Shaping a nanobody against the synaptotagmin-16 C2 domain

The target is a C2 domain from human synaptotagmin-16, and the binder is a 119-residue nanobody. The site spans strands, loops and a helical stretch of the domain.

Target sequence: KCGDLDVIFEYRAASQKLTVTIVRAQGLPDKDRSGVNSWQVHVVLLPGKKHRGRTNIQRGPNPVFREKVTFAKLEPRDVAACAVRFRLYAARKMTRERMMGEKLFYLSHLHPEGEMKVTL

Starting nanobody: QLQLVESGGGLVQPGGSLRLSCEASGFTVSSYNMGWYRQAPGKQRELVAFIDIDGSTEYADSVKGRFTISRDNAKNTVYLQMNSLRPEDTAIYYCAAIANVEESLRFYWGKGTPVTVSS

Modelled complex:
Amino acid sequence: KCGDLDVIFEYRAASQKLTVTIVRAQGLPDKDRSGVNSWQVHVVLLPGKKHRGRTNIQRGPNPVFREKVTFAKLEPRDVAACAVRFRLYAARKMTRERMMGEKLFYLSHLHPEGEMKVTL
Amino acid sequence: QLQLVESGGGLVQPGGSLRLSCEASGFTVSSYNMGWYRQAPGKQRELVAFIDIDGSTEYADSVKGRFTISRDNAKNTVYLQMNSLRPEDTAIYYCAAIANVEESLRFYWGKGTPVTVSS
Repeated sequence: KCGDLDVIFEYRAASQKLTVTIVRAQGLPDKDRSGVNSWQVHVVLLPGKKHRGRTNIQRGPNPVFREKVTFAKLEPRDVAACAVRFRLYAARKMTRERMMGEKLFYLSHLHPEGEMKVTL
Repeated sequence: QLQLVESGGGLVQPGGSLRLSCEASGFTVSSYNMGWYRQAPGKQRELVAFIDIDGSTEYADSVKGRFTISRDNAKNTVYLQMNSLRPEDTAIYYCAAIANVEESLRFYWGKGTPVTVSS
């Protein structure tokens, strides 16, 4: 485990859209020990991996993203069969980013309201 | 006509192993994202494992290290090797083929094969 993400899931059946808001991350490795202070979250809808998004890079021990990733054309009957994969990356000066943690969230476990904590 | 037929389910003791098979007809398994799902009584169907068209795999956290999804293109079959089985793995297991059709996901489901893990 490398930290927690606060996220909001919102599915609107009328528009067949799932919106995932990446609010913030907490409990990340300390800059003094890890050498990293820049973070990015990648979000993938599974199955298929074609449906993906990523946040801007944010700094700090508790980066605040407040970014939305929207997945369209998702039929109501199929939502529970999908999962969202979160990956936290440490952004580096070189082109190679480093994955720090990941979590697969099952949409069958979705609660309709409020921030959720996803442990990476 | 696209069909998926699961087999290999049954009764097994805790700690045991089973290999589920999903034989496809009407399409080629290497051309679809393939998945195994399970549904326990009173619960929603949940993801167990995916294998993508490019061969990469994803697993539910509860089965990582114990289950392996694979495919055999020559037999047009997808497998789920289940090791170190637990009572919590008891469910009906379903095979799914998942396609992108006009930017939408389309799920094709098998009929399911029951797995019971019990002493």

On the target, the site includes Leu45 to His51, Phe71 to Leu74, and a patch around Asp78 and Ala81. Numbering runs sequentially along each chain and follows no antibody scheme. All structures and effects on binding here are computed predictions, not measurements.

Each round makes one or more substitutions in the parent sequence, the best design so far. Only a predicted improvement is carried forward.

1. Problem: How would I98W change the interaction with the target? Solution: It is predicted to weaken it. Ile98, in the binder's CDR3 loop, rests against target Pro47. With tryptophan there, the nanobody cannot be placed reliably, perhaps because the large ring lacks room.

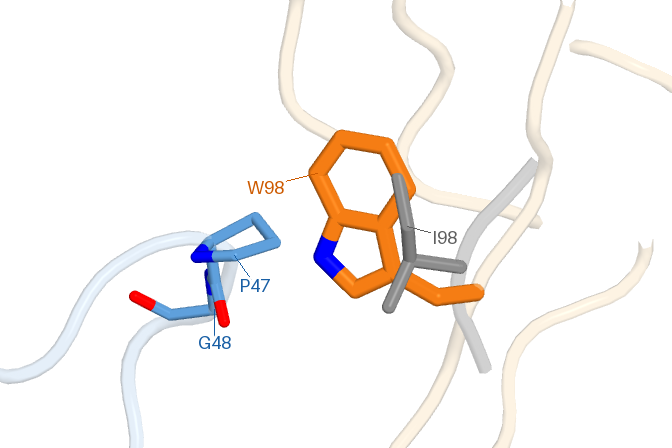
I98W near target Pro47 and Gly48, with the old side chain in gray, the new one in orange and target residues in blue. Throughout, dashed lines are the polar contacts of just the one model drawn; only those that persist from model to model count as bonds in the text.

2. Problem: Does N33P give better affinity than the parent sequence has? Solution: No, predicted affinity is about equal. Asparagine and proline at this CDR1 position both only graze target Gly48, so there may be little to lose. Elsewhere, a backbone hydrogen bond from binder Asp61 to target Tyr106 disappears.

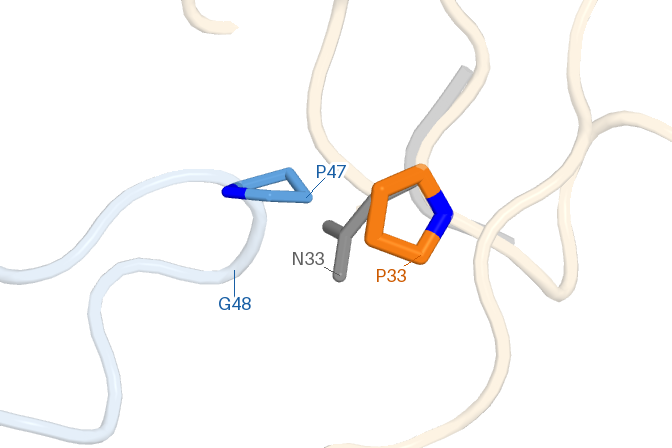
N33P beside target Pro47 and Gly48.

3. Problem: Suppose we swap in S104G. Would that be an upgrade for binding? Solution: Yes, a predicted upgrade, and it joins the parent sequence. In CDR3, Ser104 only brushes target Lys73, whereas the Gly104 backbone hydrogen-bonds to target His51 and to the backbone of target Ala72. Binder Glu103 also pairs with that backbone, and binder Glu102 trades its backbone hydrogen bond to target Lys73 for a salt bridge. Glycine, flexible and without a side chain, probably lets the loop lie closer to the target strand.

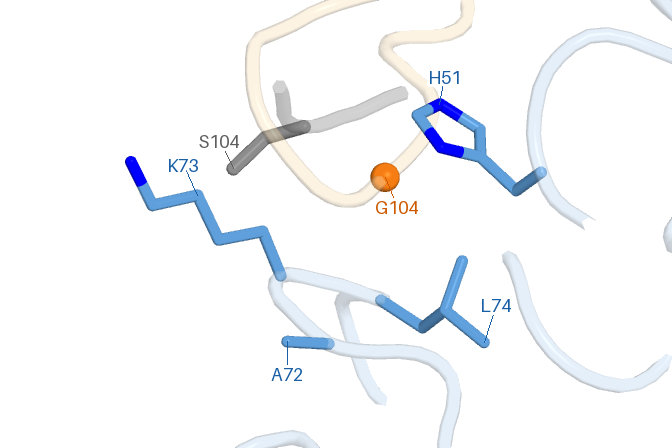
S104G with target His51, Ala72, Lys73 and Leu74, the old binder laid onto the new pose.

4. Problem: How would V101S and F107Y together change the interaction? Solution: They are predicted to weaken it greatly. In the parent's CDR3, the Val101 backbone hydrogen-bonds to target His51, while Phe107 nestles among target Pro47, Asp78, Ala81 and Cys82. The variant has no dependable bound structure. Tyrosine's hydroxyl may suit that largely nonpolar patch poorly, but either substitution could be responsible.

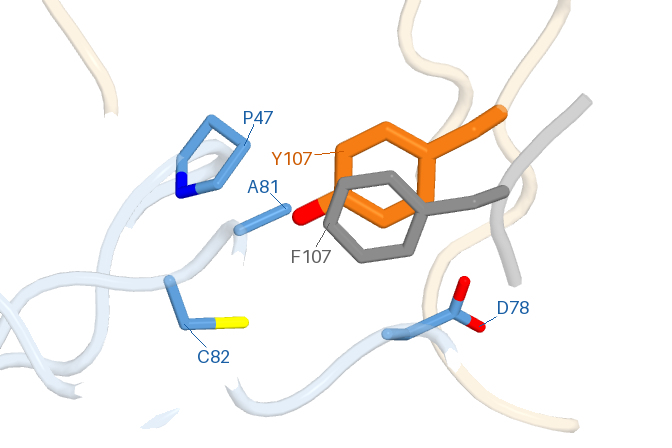
F107Y among target Pro47, Asp78, Ala81 and Cys82.

5. Problem: Does F107N improve affinity? Solution: No, predicted affinity is far poorer. A small polar amide replaces the binder ring that spans target Pro47 and the helical patch, and no convincing complex emerges. This substitution stands alone, which suggests that the ring's hydrophobic contact is an anchor.

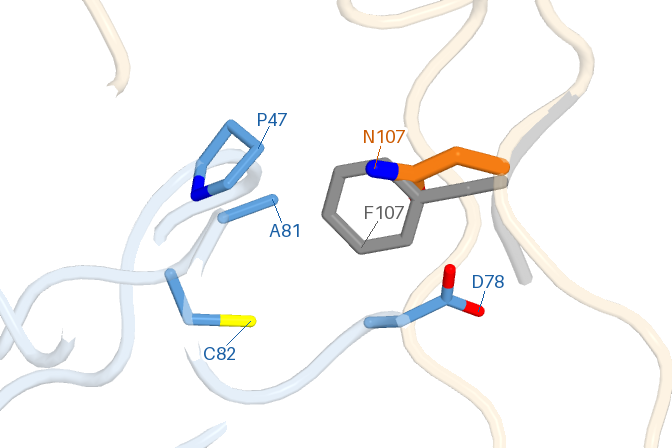
F107N laid onto the earlier design's pose, with target Pro47, Asp78, Ala81 and Cys82.

6. Problem: Would swapping in I98T be an upgrade? Solution: No, the prediction is more of a wash. Threonine keeps isoleucine's contact with target Pro47, although binder Tyr37 loses its hydrogen bond to the backbone of target Ala81. Set beside tryptophan, this suggests that compact, branched shape matters more here than strict hydrophobicity.

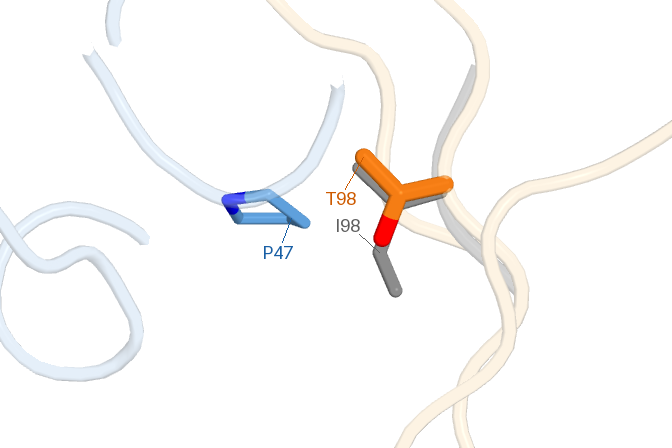
I98T next to target Pro47.

7. Problem: What would D52S do to the interaction? Solution: It is expected to change little. Asp52, in the binder's CDR2, lies against target Lys49, forms a salt bridge with it and hydrogen-bonds to the backbone of target Gly48. Serine only skims both, while binder Val101 gains contact with target Lys73. The contacts do not readily explain why the loss costs so little.

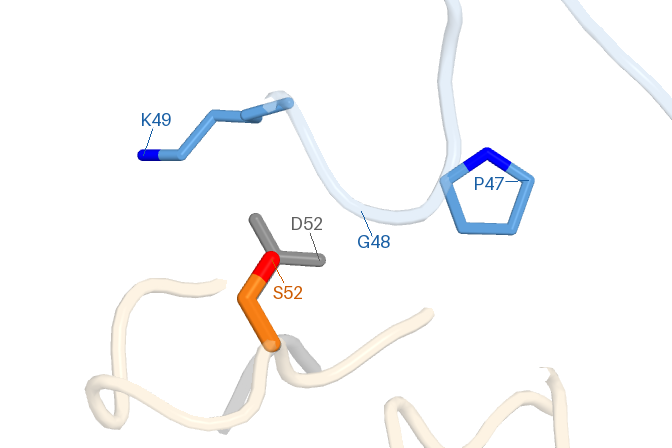
D52S with target Pro47, Gly48 and Lys49.

8. Problem: Does N100Y bind more tightly than the parent sequence? Solution: No, its computed affinity is poorer. Asn100 in CDR3 sits against target Lys50, and with tyrosine the binding arrangement becomes uncertain. The aromatic ring may be too bulky beside this target loop.

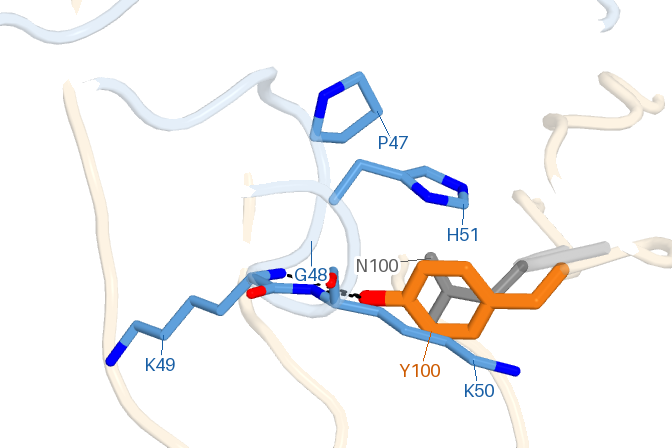
N100Y alongside the target loop from Pro47 to His51.

9. Problem: Suppose E103Y goes in. Is that an upgrade? Solution: No, modelled binding is much the same. Either residue at this CDR3 position makes the backbone hydrogen bond with target Ala72, which may explain the tolerance. Its packing shifts from target Ala72 to Lys73, and binder Glu102 loses its salt bridge to that lysine.

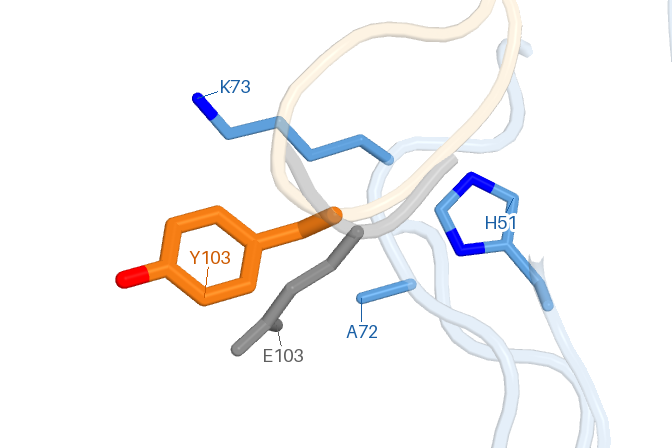
E103Y near target His51, Ala72 and Lys73.

10. Problem: How would F50E with G104E affect the interaction? Solution: The pair is predicted to weaken it severely. In the parent, CDR2's Phe50 covers target Leu46 and Pro47, and binder Gly104 hydrogen-bonds to target His51 and Ala72. The variant cannot be positioned with confidence. A charge on a nonpolar surface and a crowded CDR3 backbone are both plausible causes.

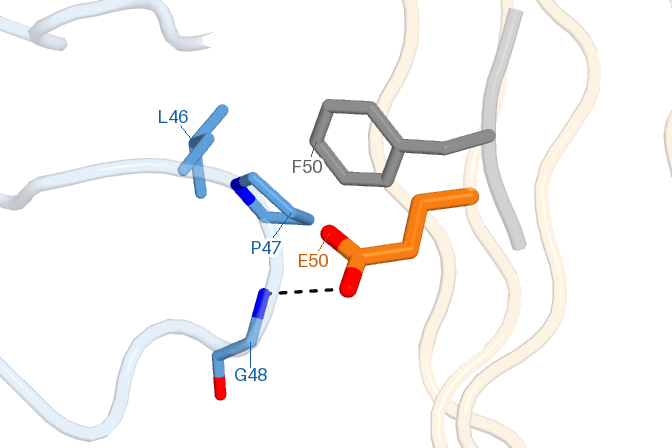
F50E beside target Leu46, Pro47 and Gly48.

11. Problem: Does E103G give better affinity than the parent sequence has? Solution: Yes, predicted affinity is better, and the substitution is kept. Glycine gives up glutamate's packing against target Ala72 but preserves the backbone hydrogen bond. Binder Val101 now meets target Lys73, while framework residues Ala60 and Asp61 lose contacts with target Tyr106. Since glutamate and tyrosine fare alike here, the gain may come from extra backbone freedom.

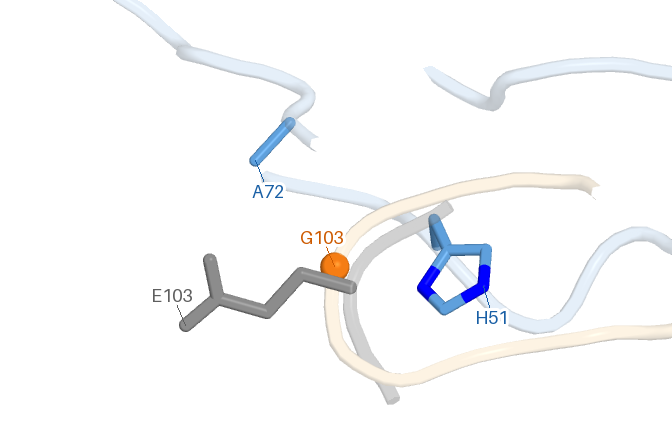
E103G with target His51 and Ala72.

12. Problem: Would introducing F50K and N100H be an upgrade? Solution: No, it is a large predicted downgrade. The parent sets Phe50 against target Leu46 and Pro47, and Asn100 against target Lys50, but the variant yields no trustworthy complex. Lysine may be unwelcome beside an already lysine-rich loop, and histidine may fit less well than asparagine. This round cannot separate the two.

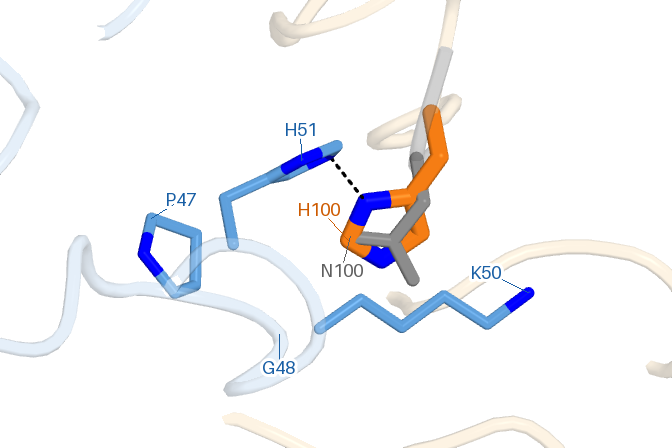
N100H near target Pro47, Gly48, Lys50 and His51.

13. Problem: How would G103P and L105V alter the interaction? Solution: They are expected to weaken it sharply. In CDR3, Pro103 touches target Lys73, but both it and binder Gly104 lack the parent's backbone bonds to target Ala72. Binder Val101 also loses its hold on target His51 and Lys73. Where Leu105 reaches target Leu45 and Leu74, the shorter valine only grazes target Pro47 and Asp78. Proline's rigid backbone, which has no amide hydrogen, and the lost hydrophobic packing could both contribute.

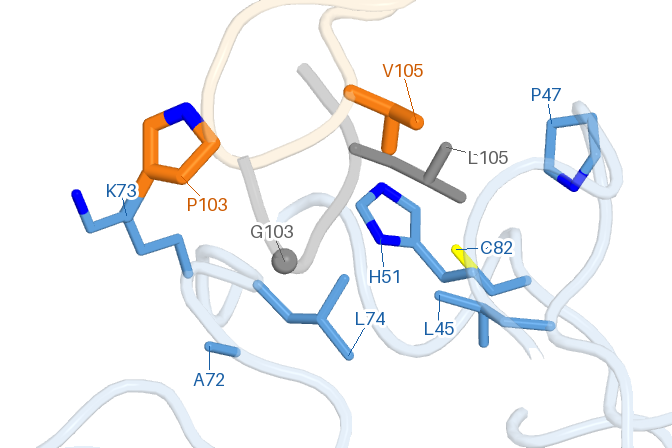
G103P and L105V with target residues including Leu45, His51, Ala72, Lys73 and Leu74.

14. Problem: Do N33I and I53E raise affinity? Solution: Yes, computed affinity improves, and both enter the parent sequence. In CDR1, Ile33 settles against target Pro47 and Gly48, which asparagine hardly reaches. Binder Phe50 gains contact with target Gly48, and binder Asn100 adds a hydrogen bond to target His51, though binder Leu105 leaves target Leu74. CDR2 position 53 makes no lasting target contact before or after. Isoleucine's nonpolar packing is thus the likelier cause, but neither substitution is tested alone.

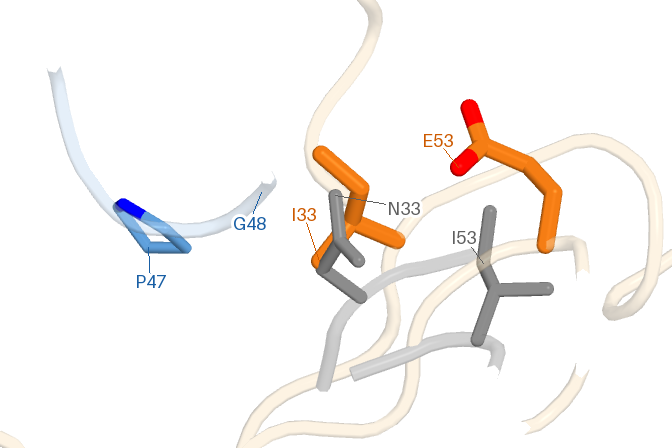
N33I and I53E with target Pro47 and Gly48.

15. Problem: Suppose we swap in N100M. Would binding benefit? Solution: No, the prediction is a steep downgrade. Methionine lies against target Lys50 and His51 but does not reproduce asparagine's hydrogen bond to the histidine. Target Lys49 also loses its salt bridges to binder Asp52 and Asp54, pairing with binder Glu58 instead. As with tyrosine, a larger replacement seems to disturb the fit along this loop.

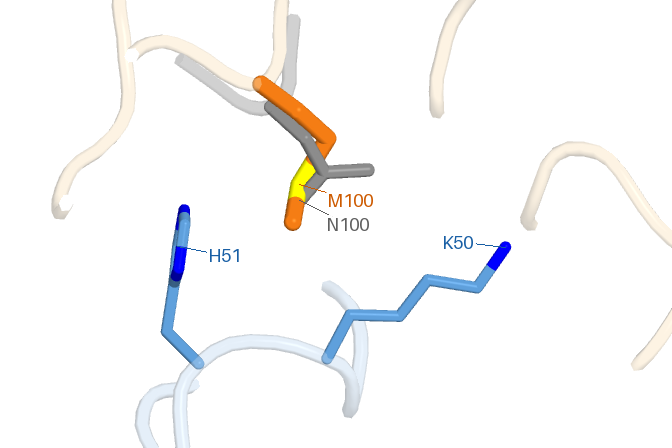
N100M beside target Lys50 and His51.

16. Problem: What would G103L with F107N do to the interaction? Solution: It is predicted to become much weaker. The parent's Gly103 pairs with the backbone of target Ala72, and its Phe107 fills the patch around target Pro47 and Ala81. No reliable arrangement is found for the variant. F107N alone is very damaging in round 5 and may be enough here, leaving leucine's effect unknown.

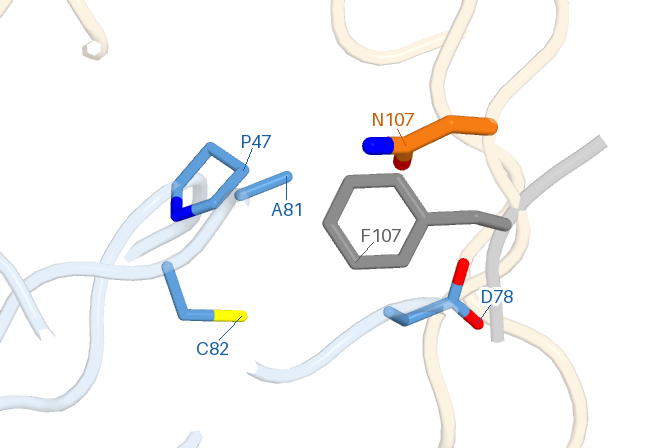
F107N with target Pro47, Asp78, Ala81 and Cys82.

17. Problem: Do F50Y and G104E give better affinity than the parent sequence has? Solution: No, modelled affinity is far poorer. Binder Tyr50 keeps contact with target Pro47 but loses Leu46 and Gly48. Binder Glu104 leans on target Lys73 without glycine's hydrogen bonds, and binder Gly103 switches its backbone bond from target Ala72 to His51. A side chain at 104 probably disrupts the backbone pairing, though the tyrosine may share the blame.

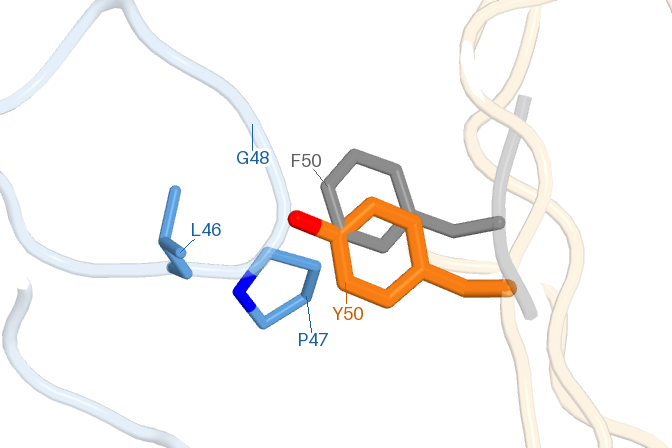
F50Y near target Leu46, Pro47 and Gly48.

The best design in the series is the one from round 14. It carries N33I, I53E, E103G and S104G, has a confidently modelled interface, and is predicted to bind far better than the start.

Final nanobody: QLQLVESGGGLVQPGGSLRLSCEASGFTVSSYIMGWYRQAPGKQRELVAFIDEDGSTEYADSVKGRFTISRDNAKNTVYLQMNSLRPEDTAIYYCAAIANVEGGLRFYWGKGTPVTVSS

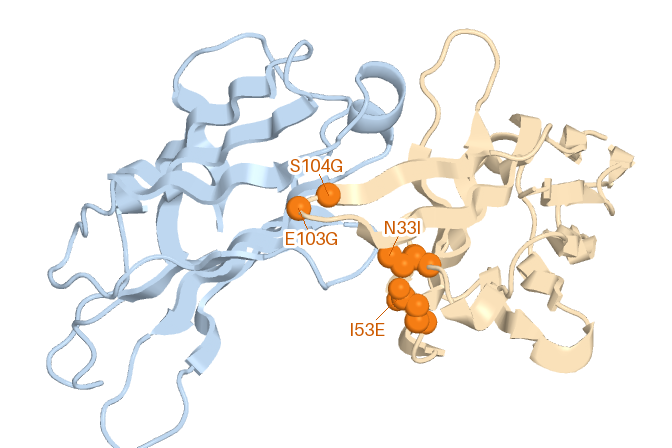
The final complex, with the target in pale blue, the binder in pale orange and side chains that differ from the start as orange spheres.

So what does this target want? The predictions favor a nonpolar cover around target Pro47: phenylalanine at binder position 107, a compact branched residue at 98, and probably Phe50 and Ile33, though their support comes from paired substitutions. They also favor glycine at binder positions 103 and 104, whose backbones pair with target Ala72, and a small polar asparagine at 100 beside target His51.

Around that core, binder Leu105 covers target Leu45, and framework Tyr37 and Trp109 meet the target's helical patch. Acidic CDR2 residues face target Lys49 and Arg85, although binder Asp52 can become serine at little predicted cost.

The predictions argue against bulky replacements at binder positions 98 and 100, and against a small polar residue at 107. With less certainty, they also discourage a charge at 50 and anything at 103 or 104 that pulls the CDR3 backbone off the target strand.